Engineer: The target is glutathione peroxidase from Sphingomonadales.

Target sequence: MVFSATRAQTPPPPVSAPAPASAVGKPAAKSAYDFTLTRIDGKPLPLSAYKGQVVLLVNTASFCGFTPQYEGLQKLQTAYQGKGFTVIGVPSGDFMSQEYDDNGKIKEFCDTKFGITFPMAEKAHVKGPQAIPLYRWAKAQIPAENEPKWNFHKFLIGKDGKVIAGFNSKVTPQSPELTGAIEKAIKA

Starting minibinder: MTKVEKKVKKILEPLFKKYGIKEEYRDGVVLEVIYMVEMAMGKKLDDYPEEQRDLLIETIKKVVERSR

Predicted complex (target, then binder):
Amino acid sequence: MVFSATRAQTPPPPVSAPAPASAVGKPAAKSAYDFTLTRIDGKPLPLSAYKGQVVLLVNTASFCGFTPQYEGLQKLQTAYQGKGFTVIGVPSGDFMSQEYDDNGKIKEFCDTKFGITFPMAEKAHVKGPQAIPLYRWAKAQIPAENEPKWNFHKFLIGKDGKVIAGFNSKVTPQSPELTGAIEKAIKA
Amino acid sequence: MTKVEKKVKKILEPLFKKYGIKEEYRDGVVLEVIYMVEMAMGKKLDDYPEEQRDLLIETIKKVVERSR
Repeated sequence: MVFSATRAQTPPPPVSAPAPASAVGKPAAKSAYDFTLTRIDGKPLPLSAYKGQVVLLVNTASFCGFTPQYEGLQKLQTAYQGKGFTVIGVPSGDFMSQEYDDNGKIKEFCDTKFGITFPMAEKAHVKGPQAIPLYRWAKAQIPAENEPKWNFHKFLIGKDGKVIAGFNSKVTPQSPELTGAIEKAIKA
Repeated sequence: MTKVEKKVKKILEPLFKKYGIKEEYRDGVVLEVIYMVEMAMGKKLDDYPEEQRDLLIETIKKVVERSR
């Protein structure tokens, strides 16, 4: 195996290799592309893979009154994929523990109940000092709706990786406010 | 918070106390309840005339009282 010889000769970096959640992403980050999430299956999800695309970043939950919004989010994905757009979902239990503890169950729920095809991160914190670096960075980028206050809060990230706006949980995927913002961001 | 959201929050207060819902979560629960009602009705509460809206909100209160 290719790596056996090289790894046997140098020990791996101590301690912090595959850091949880990108301790990277301090306030000096210039765009969303400086961040890497962890996919729900454990593989990396670098935001730089979406350079030039508009991203709708949504914190999600499986047992929430807003959970039917998954259907609307999937409809956005289907309607706009290939036009420079993707949704990215970040499951979280931060709001009354309305999410499974197990990522496998979260993935099964999304797949079987809603047929989700957009990328999903592993379950994470999205508010407060324990929030993953991407969410802490996003909070500093805009003056309003800059931190999730409930499940299904949405950040719109432009093709340049900058945060355009945040949207309260009550703003649905099909609301003219959100779809208009997405279309404007795509054309920008 | 909107006027409707404040009214619904007040109506839900006995449930918040009964189930020990922390203050930091109460606004989110209010928004969920409103969303679910609006999905069932097919129309936003704010789009109803004020009298009809107040009647719908009072109905929410009666449902809450019956589930106690």

Analyst: All structures and binding effects here are computed predictions rather than measurements.

Engineer: What happens with Glu32→Ile, in the binder's second helix?

Analyst: The mutant ranks far lower than the starting design. Glu32 packs against the target's Cys64, Gly65, Phe66 and Trp150, and hydrogen-bonds to Trp150 and the Gly65 backbone. Isoleucine's side chain cannot form those bonds, which may be why the model finds no reliable placement for the binder.

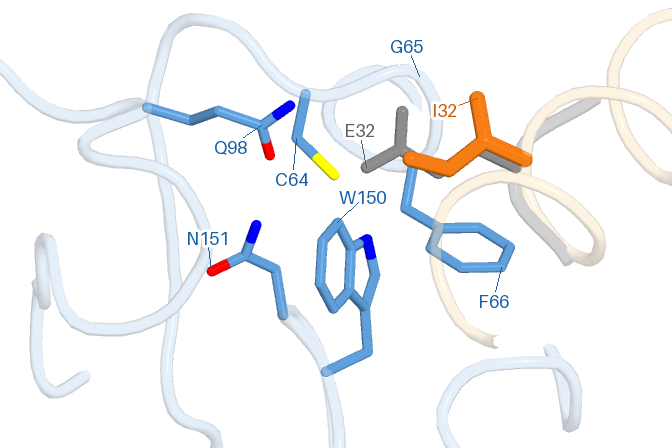
Glu32→Ile overlaid on the earlier pose near the target's Cys64, Gly65, Phe66 and Trp150, with the old side chain gray, the new one orange and target residues blue. In every panel, a dashed line is a polar contact in that particular model; the text goes by what most predictions agree on, which may be fewer bonds.

Engineer: What about Tyr25→Asp and Met39→Arg in the second helix, with Arg66→Asn in the third?

Analyst: Together they are predicted to strengthen binding, and this becomes the parent sequence. Asp25 lies against the target's Met96 and Trp150, as tyrosine did. Arg39 keeps methionine's contact with the target's Pro68 and adds a salt bridge to Glu71. Binder position 66 has no lasting contact either way, while the binder's Tyr35 loses the target's Thr172. The new charge pair may help, but no single mutation can take the credit.

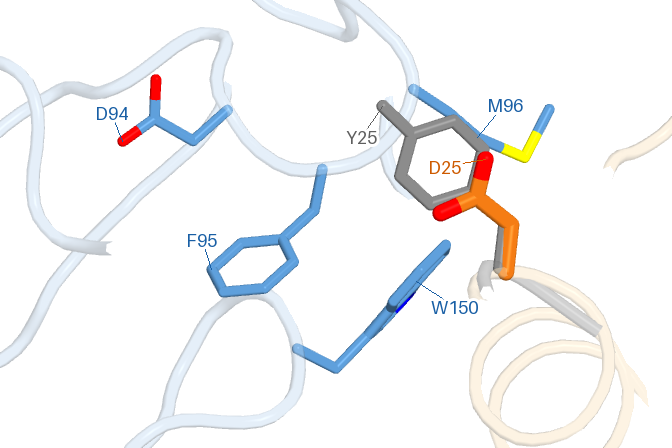
Tyr25→Asp beside the target's Phe95, Met96 and Trp150.

Engineer: And Asp25→Phe, Glu32→Asp and Met36→Phe, all in the second helix?

Analyst: That mutant scores far below the parent sequence and has no dependable pose. In the parent, Glu32 also hydrogen-bonds to the target's Gln98, and Met36 rests on the target's Gly65. Aspartate keeps the charge but may be too short to reach glutamate's partners. Either phenylalanine could also crowd the interface, so the cause stays open.

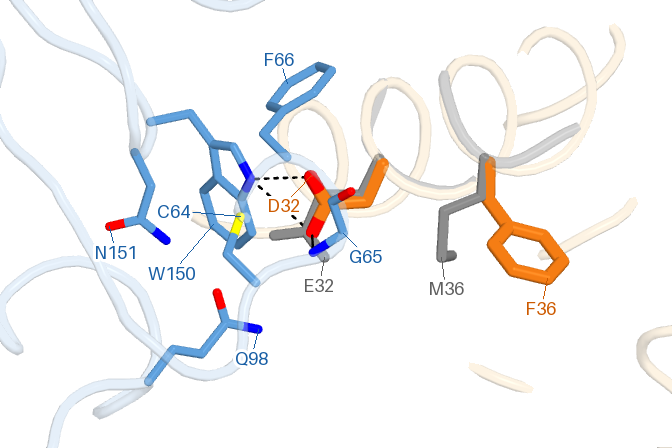
Glu32→Asp and Met36→Phe near the target's Gly65, Phe66, Gln98 and Trp150.

Engineer: How does Tyr35→Ile fare, on that same helix?

Analyst: It is predicted to destabilize the complex greatly. Tyr35 spreads across the target's Gly65, Phe66, Pro68 and Gln69, whereas the isoleucine mutant cannot be placed with confidence. A short, branched side chain probably cannot cover the surface that a flat ring does.

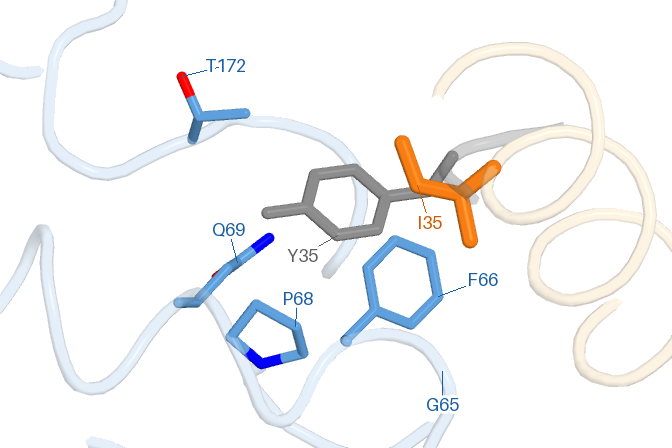
Tyr35→Ile by the target's Gly65, Phe66, Pro68 and Gln69.

Engineer: What does Asp25→Leu do?

Analyst: It ranks lower than the parent sequence. Leucine still touches the target's Met96 and Trp150, but the binder's Glu32 stops packing against Trp150. A hydrophobic residue looks suited to those neighbors, yet it gains no new partner and may unsettle the nearby packing.

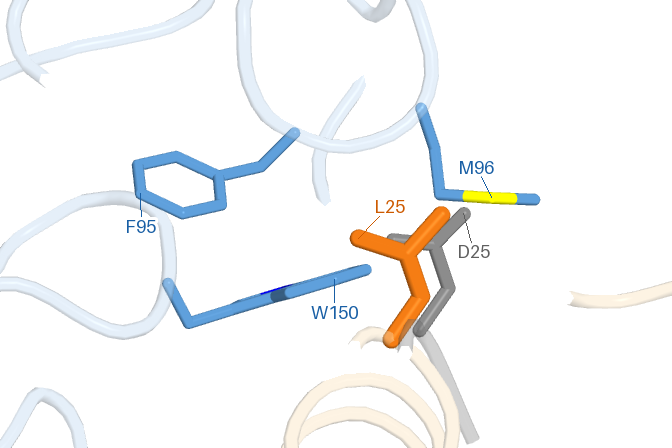
Asp25→Leu next to the target's Phe95, Met96 and Trp150.

Engineer: Suppose the mutation is Glu32→His.

Analyst: By the model, the binder is then far less likely to bind. No convincing pose remains to replace glutamate's hydrogen bonds with the target's Gly65, Gln98 and Trp150. Histidine can hydrogen-bond, but its rigid, mostly neutral ring presumably cannot match the reach and geometry of this carboxylate.

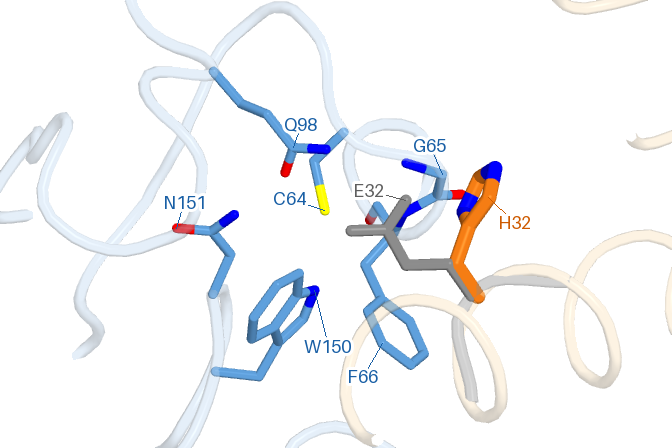
Glu32→His overlaid on the earlier pose, among the target's Gly65, Phe66, Gln98 and Trp150.

Engineer: And Tyr35→Phe?

Analyst: The mutant scores below the parent sequence. Phenylalanine keeps the target's Phe66, Pro68 and Gln69, but trades Gly65 for Thr172. The ring seems to preserve a pose that isoleucine cannot. Tyrosine's hydroxyl shows no steady hydrogen bond, so its advantage may lie in how the ring sits.

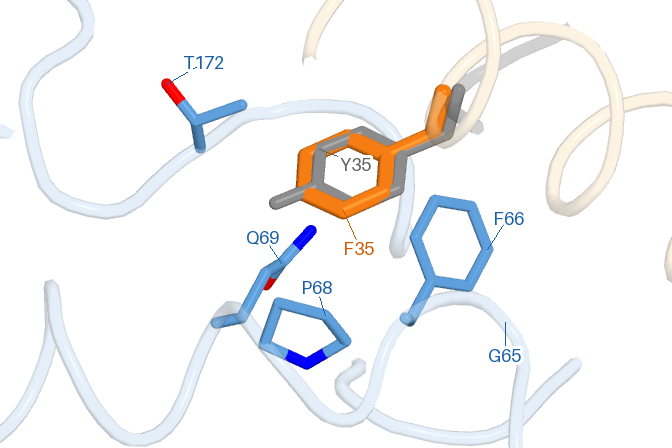
Tyr35→Phe with the target's Gly65, Phe66, Pro68, Gln69 and Thr172.

Engineer: What about Ile60→Phe, in the third helix?

Analyst: It is predicted to stabilize the complex, and it joins the parent sequence. Neither side chain has a lasting contact with the target, so the interface does not explain the gain. The larger ring might improve the binder's own packing.

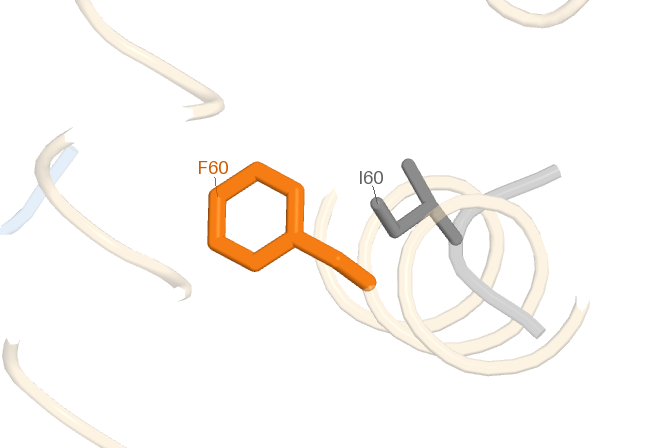
Ile60→Phe, with no target residue close enough to be drawn.

Engineer: How does Leu31→Asp compare, in the second helix?

Analyst: It ranks about level with the parent sequence, which keeps its leucine. Both side chains touch the target's Phe66. Since a small charged residue does about as well as a hydrophobic one, this contact probably asks little of the side chain.

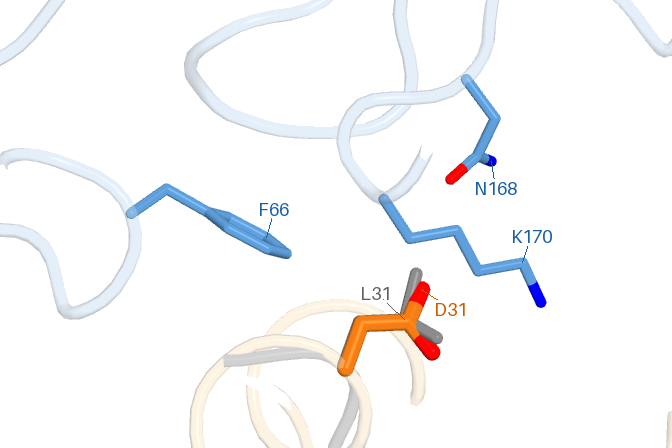
Leu31→Asp near the target's Phe66, Asn168 and Lys170.

Engineer: And Pro49→Val, in the third helix?

Analyst: That is predicted to strengthen binding greatly, giving a new parent sequence. Neither proline nor valine stays in contact with the target, but the interface shifts elsewhere. The binder's Glu24 gains a salt bridge to the target's Lys127, and the binder's Ser67, in the tail, packs on Met96 and hydrogen-bonds to Gln98. Meanwhile Glu32 loses its packing on Trp150 while keeping the hydrogen bond, and Tyr35 leaves Pro68 and Gln69. Removing proline's backbone constraint may let the third helix and tail settle differently.

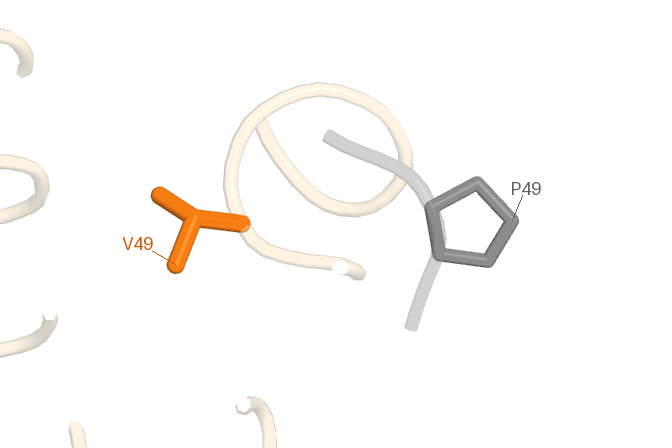
Pro49→Val with the old binder overlaid on the new pose and no target residue close enough to be drawn.

Engineer: What comes of Glu5→Leu in the first helix, together with Tyr35→Phe and Met36→Tyr?

Analyst: The combination ranks far lower, with no trustworthy pose. Leucine cannot keep Glu5's salt bridge to the target's Lys170. Phe35 has already fared worse alone, and Tyr36 puts a bulky ring where methionine meets the target's Gly65. Any of these could contribute.

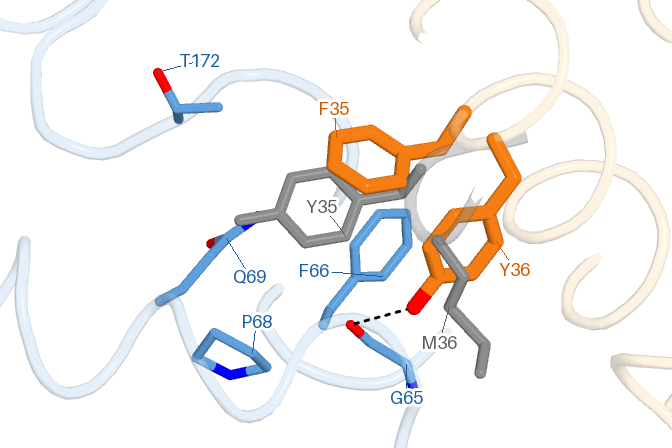
Tyr35→Phe and Met36→Tyr near the target's Gly65, Phe66, Pro68 and Gln69.

Engineer: What about Met36→Phe alone?

Analyst: It is predicted to weaken binding sharply. Phenylalanine still touches the target's Gly65, but the binder's Val29 loses Met96, Leu31 loses Phe66 and Glu32 loses Cys64. Glycine has no side chain, so the binder is pressing on target backbone here. Flexible methionine can probably adapt to it, whereas a rigid ring may push the helix out of place.

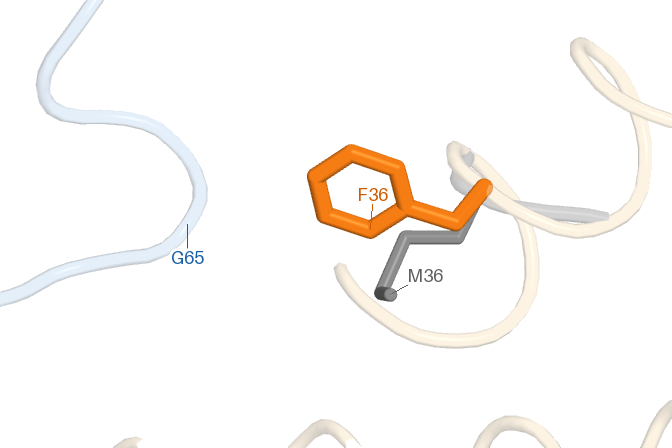
Met36→Phe at the target's Gly65, with the old binder overlaid on the new pose.

Engineer: And Asp25→Leu with Met36→Gly, plus Gln52→Tyr in the third helix?

Analyst: This mutant scores below the parent sequence. Leu25 keeps the target's Trp150 but loses Met96, as do the binder's Ile21 and Val29, and the salt bridge from Glu24 to Lys127 disappears. Gly36 gives up the Gly65 contact, and binder position 52 has no steady partner with either residue. Leu25 has already ranked lower alone, and glycine may loosen the helix, but their effects cannot be separated.

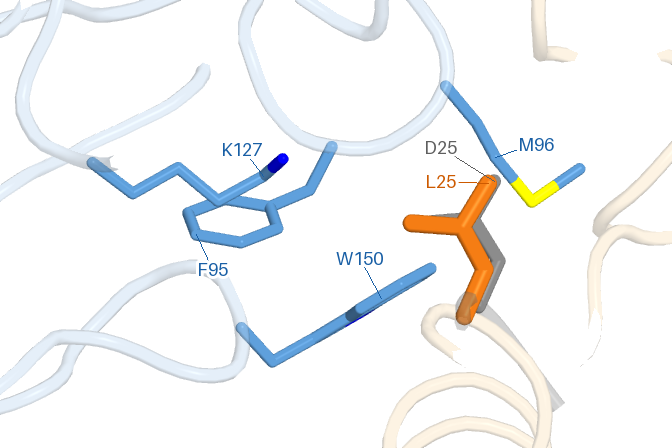
Asp25→Leu among the target's Phe95, Met96, Lys127 and Trp150.

Engineer: How about Asp25→Glu, Gly28→Lys and Glu32→Asn, along the second helix?

Analyst: The model makes that mutant much less likely to bind, and it settles on no clear pose. Gly28 only grazes the target's Trp150, so lysine may lack room there. Asparagine is shorter than Glu32 and uncharged, which could break its hydrogen bonds, while Glu25 lengthens the side chain facing the target's Met96 and Trp150. The loss cannot be assigned to one change.

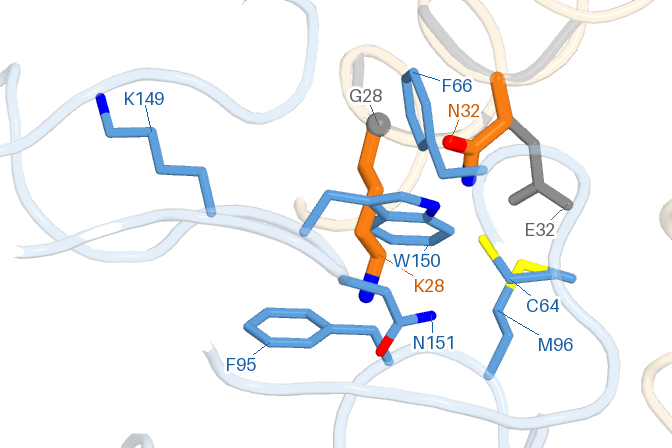
Glu32→Asn and Gly28→Lys overlaid on the earlier pose, near the target's Cys64, Phe66, Met96 and Trp150.

Engineer: What does Glu32→Lys do?

Analyst: It is predicted to destabilize the complex severely, leaving no credible pose. Glutamate can accept hydrogen bonds from the NH groups of the target's Gly65, Gln98 and Trp150. Lysine reverses the charge and offers a donor where an acceptor seems to be needed.

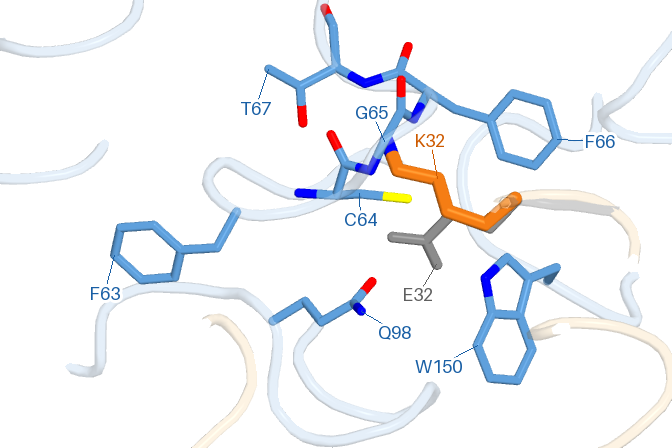
Glu32→Lys overlaid on the earlier pose, by the target's Cys64, Gly65, Gln98 and Trp150.

Engineer: Which design comes out best overall?

Analyst: The one carrying Tyr25→Asp, Met39→Arg, Pro49→Val, Ile60→Phe and Arg66→Asn. It ranks far higher than the starting design, and its predicted interface is confident.

Final sequence: MTKVEKKVKKILEPLFKKYGIKEEDRDGVVLEVIYMVERAMGKKLDDYVEEQRDLLIETFKKVVENSR

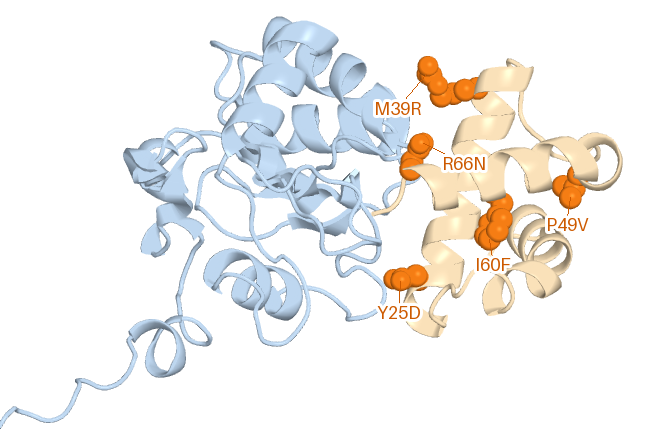
The whole final complex, with the target pale blue, the binder pale orange and side chains that differ from the start as orange spheres.

Engineer: So what does this target want from a binder?

Analyst: The predictions favor a helix that presents glutamate at position 32, packed against the target's Cys64, Gly65 and Phe66 and hydrogen-bonded to Gly65, Gln98 and Trp150. Every mutant replacing it loses a reliable pose. Beside it, they favor tyrosine at 35 over Gly65 and Phe66, flexible methionine at 36, and aspartate rather than leucine at 25, against Met96 and Trp150. Position 31 tolerates either leucine or aspartate.

Around that center, the binder's Ile21 and Val29 pack on the target's Met96, while Glu5 and Glu24 pair with Lys170 and Lys127. Arg39 rests on Pro68, though its salt bridge to Glu71 does not persist. In the tail, Ser67 meets the target's Met96 and Gln98, and Arg68 packs on Phe63 and forms a backbone hydrogen bond with Ser97. Away from the interface, the predictions favor valine at 49 and phenylalanine at 60, probably for how they shape the binder. They argue against replacing Glu32, removing the ring or hydroxyl at 35, or putting an aromatic ring at 36.